# Side-chain edits in a minibinder for an ASCH domain-containing protein

The target is an ASCH domain-containing protein from metagenomes.

Target sequence: MRIIGFSKKWEKFNNVEFTTFRFPRKDRDWSADEEVQVVLKPRSKEREPLGVARIIHKETLAIRDISKYEAVLDGFANCLDMWLWLGKPKQDKLINKLTLRWLF

Starting binder sequence: GPPPPPEEGEKEEEYEDGEFSDSEEEQMAKNALKRIRKFLAEAEDKAAFKREIRRQIPSLPFRNPRIRREFEAAVQEIIAQ

This is the structural model for those sequences.
């Protein structure tokens, strides 16, 4: 069971379902129906396992196509804050929108 | 919002190097129980939520059998309310 890591405890974790935006991985990308352990700060000694979730949906889209609604649901005030968070990617770069549902 | 940390850490290992110590499994159990209590309290269809939780218990990734037993007992107590 793979670990999906987060750098902070987002308010979206309080929802039954929540999103995360991850650039496609060349070696082993995330898959729909995959079960994952949700872990806070997975690379640190203070790592905290938060629970188990399933990736219930995966959508690939260009950065320019991320709506304000999607950015707000993901925990940002607006698309600009999200874009800065993602490292100022080019607008045509592809990203995966993953929807996770807590199993536990 | 706050300045973003790098998302470069999205490369998670697919191997069980993410296997957790007993204390980490206890922490995961505590976090999961808090979430189950919250979602059960907020659920519109509590019976459906309880059925889903009962169905998911056998697939839990706890390796420590004491932690698994204690977590399952705590979940059963919550859903018996």
């Amino acid at each position: 069971m793979r670990i999906i890591g987060f750098s902070k405890k987002w308010e979206k974790f309080n929802n039954v379902e929540f999103t995360t935006f991850r650039f496609p991985r060349k070696d082993r990308d995330w898959s729909a129906d995959e079960e994952v352990q949700v872990v806070l700060k997975p690379r640190s000694k203070e790592r905290e396992p938060l629970g188990v979730a399933r990736i219930i949906h995966k959508e690939t889209l260009a950065i320019r196509d991320i709506s304000k609604y999607e950015a707000v649901l993901d925990g940002f005030a607006n698309c600009l804050d999200m874009w800065l968070w993602l490292g100022k990617p080019k607008q045509d770069k592809l990203i995966n929108k993953l929807t996770l549902r807590w199993l536990f | 919002g706050p300045p973003p940390p790098p998302e470069e850490g999205e490369k998670e290992e697919e191997y069980e190097d993410g296997e957790f110590s007993d204390s980490e499994e206890e922490q995961m159990a505590k976090n999961a129980l808090k979430r189950i209590r919250k979602f059960l309290a907020e659920a519109e269809d509590k019976a459906a939520f309880k059925r889903e939780i009962r169905r998911q218990i056998p697939s839990l990734p706890f390796r420590n059998p004491r932690i698994r037993r204690e977590f399952e007992a705590a979940v059963q107590e919550i859903i018996a309310q």

All structures and binding changes here are a computational model's predictions, not measurements.

## Valine in place of Met28

Predicted affinity increases, and this variant becomes the best design so far. Position 28, in the binder's first helix, rests on the target's Pro49 and Gly51 with either side chain. Valine may fill this spot with less flexibility to lose than methionine, though nearby contacts also rearrange.

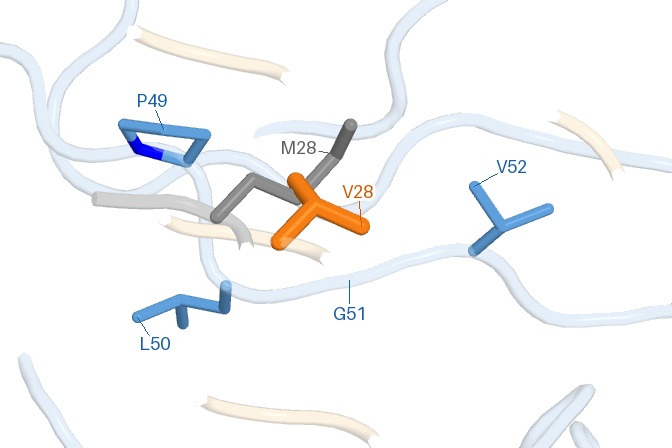
Valine in place of Met28 near target Pro49 and Gly51, with the old side chain gray, the new one orange and target residues blue. In every panel, a dashed line is a polar contact in that particular model; some don't hold up in repeat predictions, and the text doesn't count them.

## Serine in place of Glu8, isoleucine in place of Val28 and isoleucine in place of Arg35

The calculation strongly disfavors this variant and cannot dock it reliably. Binder Glu8 has no stable contact to lose, whereas Arg35 hydrogen-bonds to the backbone of target Leu50 and Phe104 and lies against Trp102. An isoleucine side chain cannot make those bonds, a plausible cause, although the edits are not separated.

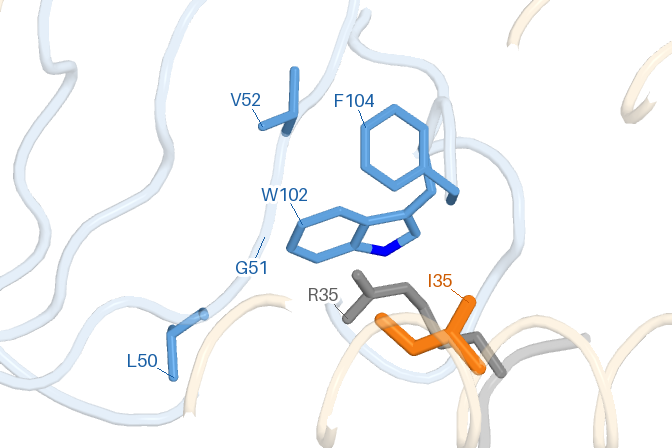
Isoleucine in place of Arg35, with target Leu50, Trp102 and Phe104.

## Glycine in place of Pro3 and lysine in place of Glu24

This pair underperforms badly in silico. Glycine, in the binder's opening loop, only grazes the target. In the first helix, lysine keeps Glu24's contact with target Pro49 but loses its salt bridge to Arg47, and the binder shifts. Charge reversal is the likelier culprit, though a floppier loop could contribute.

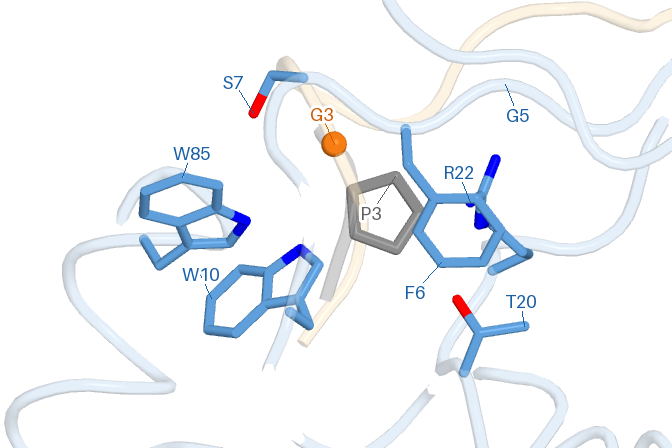
Glycine in place of Pro3, with target Ser7, Trp10 and Trp85.

## Aspartate in place of Glu13 and lysine in place of Arg35

Predicted affinity decreases sharply. Binder Asp13 gains a salt bridge to target Arg22, but Lys35 loses arginine's hydrogen bond to the backbone of target Phe104. Positive charge alone seems insufficient at position 35, where arginine's branched tip can reach separate backbone sites.

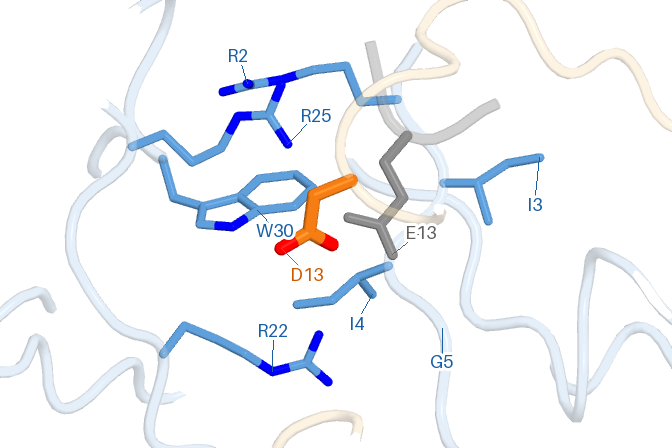
Aspartate in place of Glu13, with target Arg22, Arg25 and Trp30.

## Aspartate in place of Glu16

The calculation shows essentially no change, so the edit is not kept. The shorter loop residue gives up a salt bridge to target Arg28 and contact with Arg2. Exposed salt bridges from flexible loops often contribute little, which may apply here.

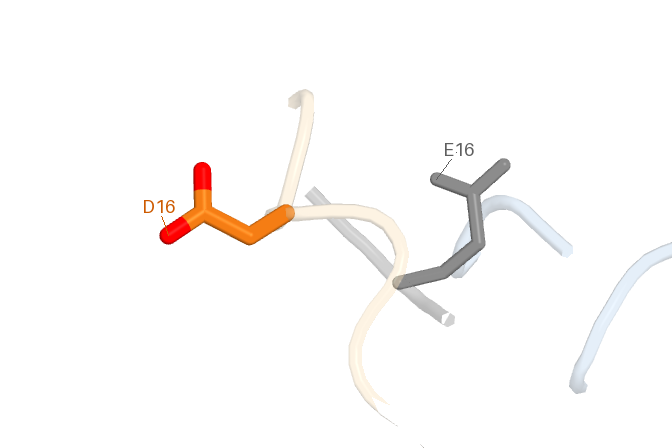
Aspartate in place of Glu16, with the old binder overlaid on the new pose and no target residue near enough to draw.

## Arginine in place of Tyr15

Predicted affinity stays about level, and tyrosine remains. This binder loop residue only brushes target Arg2, and arginine finds no lasting partner, so little seems to be at stake.

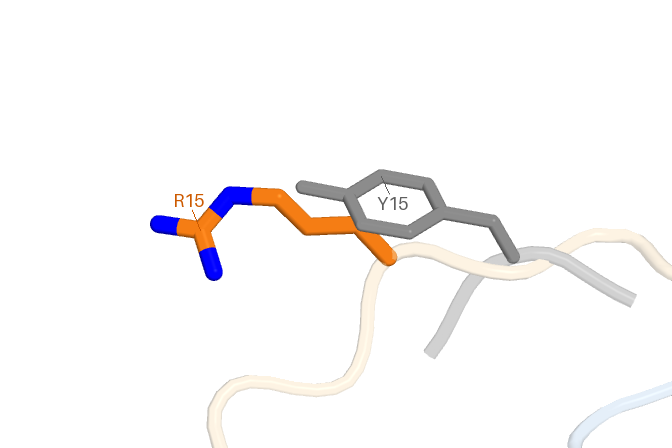
Arginine in place of Tyr15, with the old binder overlaid on the new pose and no target residue within drawing range.

## Serine in place of Glu19 and isoleucine in place of Ala32

The variant is heavily disfavored by the calculation. Binder loop position 19 is peripheral either way. In the first helix, isoleucine meets target Phe104 as alanine does, but binder Phe71 loses contact with that ring. The extra bulk may crowd a closely fitted site.

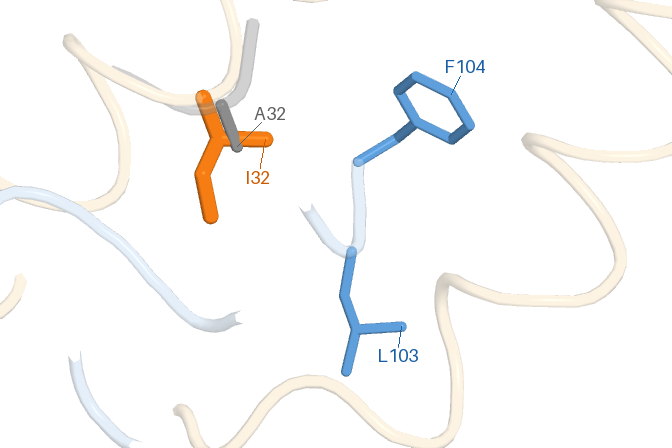
Isoleucine in place of Ala32, with target Leu103 and Phe104.

## Serine in place of Pro3, aspartate in place of Glu19 and glutamate in place of Phe20

In silico, this variant underperforms by a wide margin. Binder Ser3 gains hydrogen bonds to target Phe21 and Trp85, while position 19 loses only a glancing contact. Binder Phe20 covers target Gln37, Val39 and Pro49, and glutamate abandons that largely nonpolar patch, which probably outweighs the new bonds.

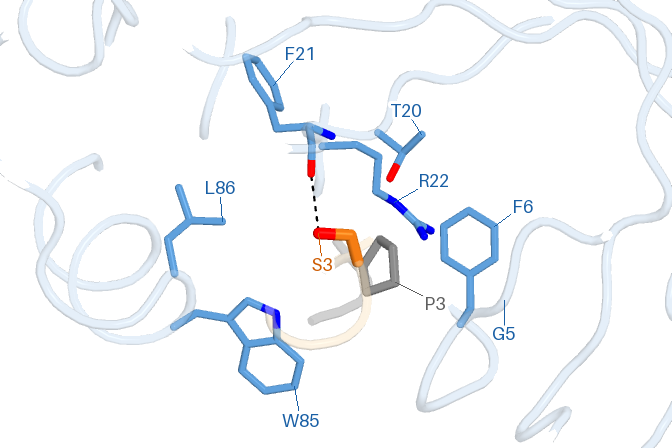
Serine in place of Pro3, with target Phe21 and Trp85.

## Arginine in place of Glu10, phenylalanine in place of Glu14 and histidine in place of Glu24

A large decrease in predicted affinity follows. Binder position 10 stays unengaged, and Phe14 loses glutamate's salt bridge to target Arg25. Binder His24 offers target Arg47 a hydrogen bond instead of a salt bridge, and as the pose shifts, binder Phe20 leaves target Val39 and Pro49. Any of these losses could matter.

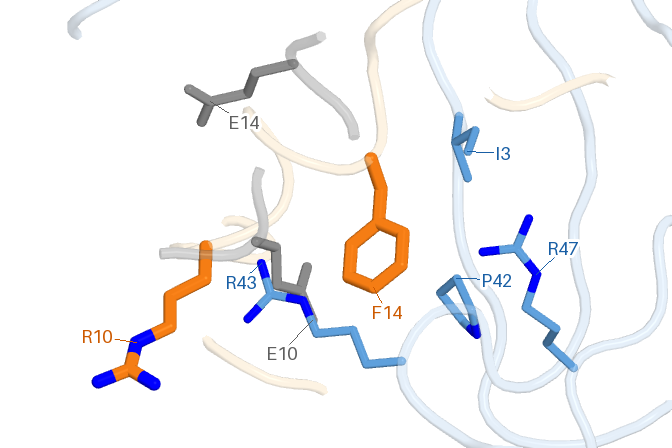
Phenylalanine in place of Glu14 and arginine in place of Glu10 near target Arg43 and Arg47, with the old binder overlaid on the new pose.

## Glycine in place of Glu13 and valine in place of Ala32

The pair underperforms in silico. Binder position 13 touches the target only lightly before and after. Valine at 32 retains contact with target Phe104, but the pose shifts and binder Phe71 again loses that ring. Crowding would fit both enlargements of Ala32, though neither is tested alone.

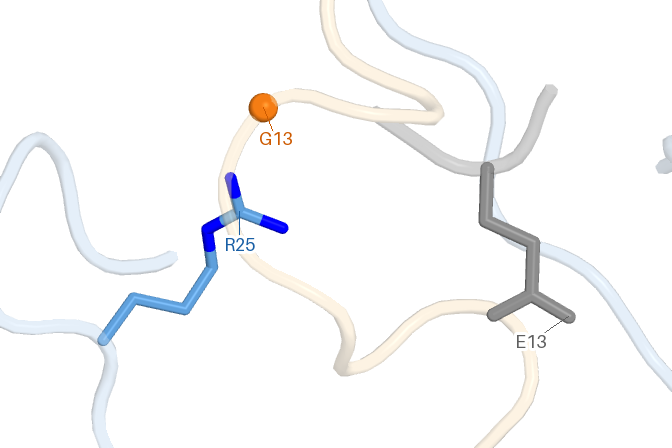
Glycine in place of Glu13, with target Arg25.

## Arginine in place of Glu16 and tyrosine in place of Glu24

The calculation disfavors this variant strongly. Binder Arg16 puts a like charge beside target Arg28. Binder Tyr24 trades the salt bridge with target Arg47 for a hydrogen bond to Gln37, and binder Phe20 again slips off target Val39 and Pro49. Repulsion may contribute, but the recurring pattern points to Glu24 helping to position the binder.

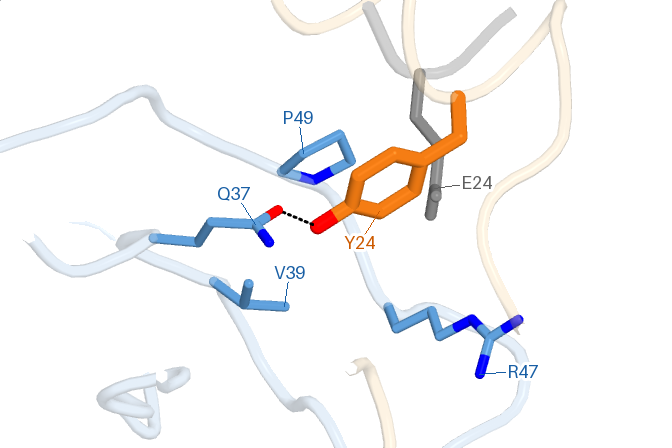
Tyrosine in place of Glu24, with target Gln37, Val39, Arg47 and Pro49.

## Aspartate in place of Glu14

Predicted affinity is practically unchanged, and the edit is dropped. The binder loop loses its salt bridge to target Arg25 at no apparent cost, so that loss probably does not explain the earlier variant containing Phe14.

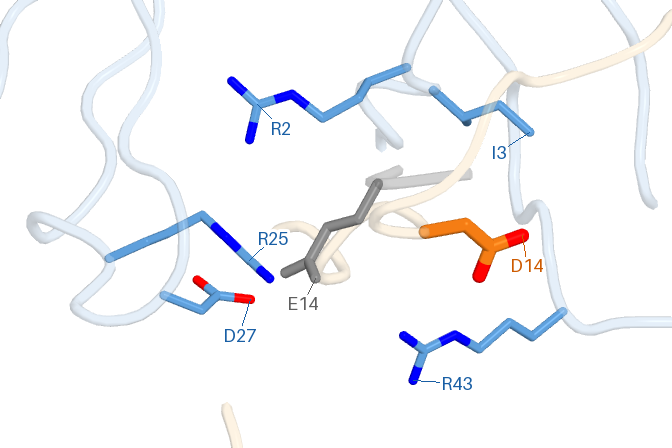
Aspartate in place of Glu14, with target Arg2, Ile3 and Arg25.

## Tyrosine in place of Glu14 and asparagine in place of Gln56

This variant outperforms the best design so far in silico, and both edits carry forward. Binder Tyr14 leaves target Arg25 to lie against Arg43. In the second helix, the shorter Asn56 keeps contact with target Phe104 and adds a hydrogen bond to the backbone of Leu103. The pose shifts, pairing binder Glu52 with target Arg101 and binder Ser59 with target Glu35. Better seating of this helix may explain the gain, but neither edit can be credited alone.

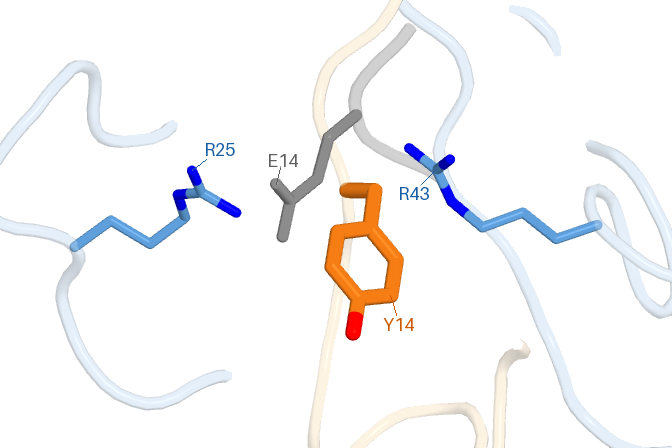
Tyrosine in place of Glu14 near target Arg25 and Arg43, with the old binder overlaid on the new pose.

## Leucine in place of Tyr15

The calculation is indifferent, so tyrosine stays. In the current pose, binder Tyr15 nestles among target Arg2, Arg25, Asp27, Arg28 and Trp30 and makes hydrogen bonds, while leucine merely skims Ile3. The contacts do not explain why so much is lost so cheaply.

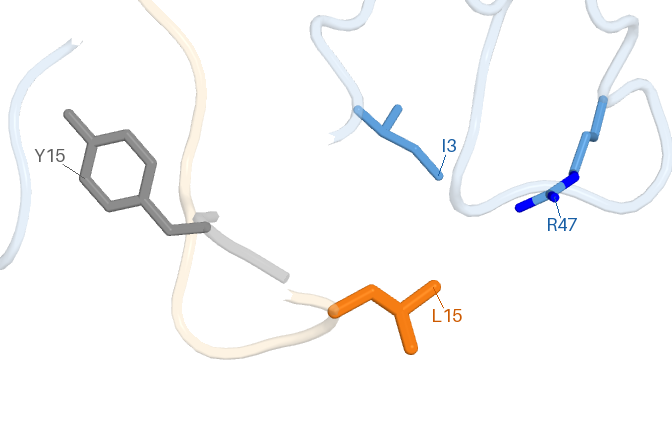
Leucine in place of Tyr15 near target Ile3 and Arg47, with the old binder overlaid on the new pose.

## Aspartate in place of Pro4, aspartate in place of Glu7 and leucine in place of Val28

Predicted affinity increases, and these edits are all kept. Previously unengaged binder loop positions now find partners: Asp4 forms a salt bridge with target Arg22 and touches Phe6, while Asp7 pairs with target Arg25 and hydrogen-bonds to Trp30. In the shifted pose, binder Leu28 spans target Pro49 and Gly51, the latter a contact that valine has by now lost. Charge pairing and fuller packing may both help.

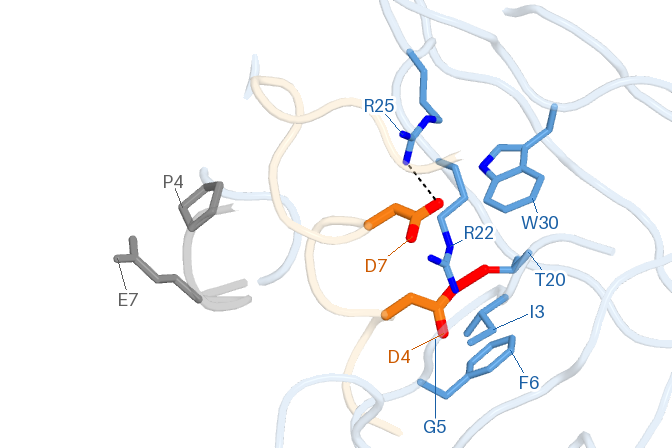
Aspartates in place of Pro4 and Glu7 near target Phe6, Arg22, Arg25 and Trp30, with the old binder overlaid on the new pose.

## Arginine in place of Gln27 and aspartate in place of Glu52

The variant performs about equally in silico and is not adopted. Binder Arg27 lies against target Glu48 as glutamine does, without forming a salt bridge, and binder Asp52 preserves the pairing with target Arg101. Similar contacts plausibly give a similar result.

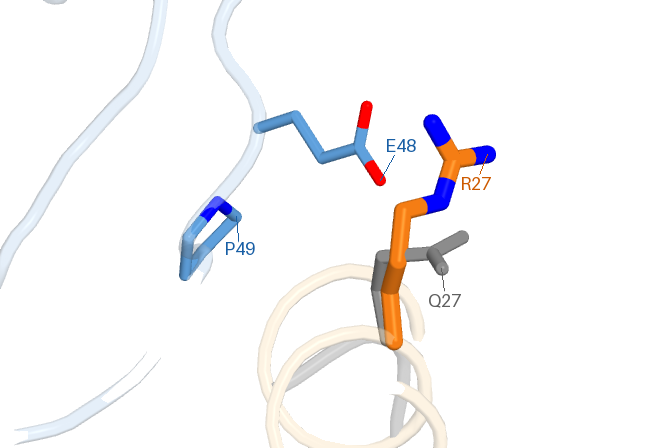
Arginine in place of Gln27, with target Glu48 and Pro49.

## The resulting design

The best design overall carries Asp4, Asp7, Tyr14, Leu28 and Asn56. It far outperforms the start in silico, with a confidently predicted interface.

Final binder sequence: GPPDPPDEGEKEEYYEDGEFSDSEEEQLAKNALKRIRKFLAEAEDKAAFKREIRRNIPSLPFRNPRIRREFEAAVQEIIAQ

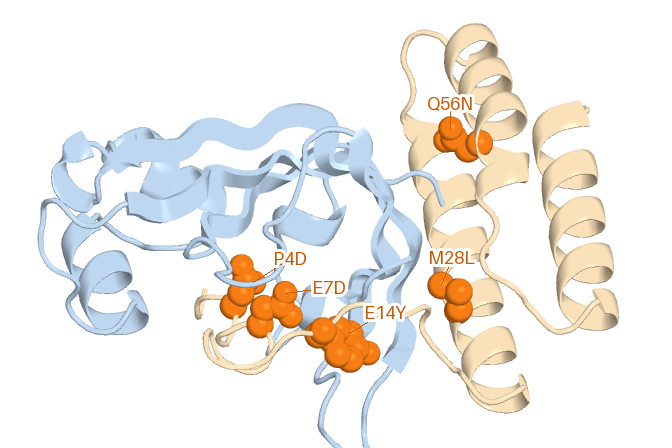
The whole final complex, with the target pale blue, the binder pale orange and side chains that differ from the start as orange spheres.

## What this target wants from a binder

The predictions favor nonpolar cover around target Pro49, supplied by binder Phe20 and by valine or leucine at 28. Around target Phe104, they favor a small Ala32, with room for binder Leu60 and Phe71. Binder Phe39 rests on target Trp102 nearby.

Polar anchors complete the modelled interface: binder Asn31, Arg35 and Asn56 bond to the target's backbone, and acids at binder positions 4, 7, 24 and 52 meet target Arg22, Arg25, Arg47 and Arg101, respectively. Binder positions 14 to 16 tolerate the single edits tried, despite losing contacts.

The calculation disfavors variants that replace Glu24 or Arg35, enlarge Ala32 or put a charge at position 20. Each warning comes from combined edits, so it rests on inference, most firmly where different replacements share the same outcome.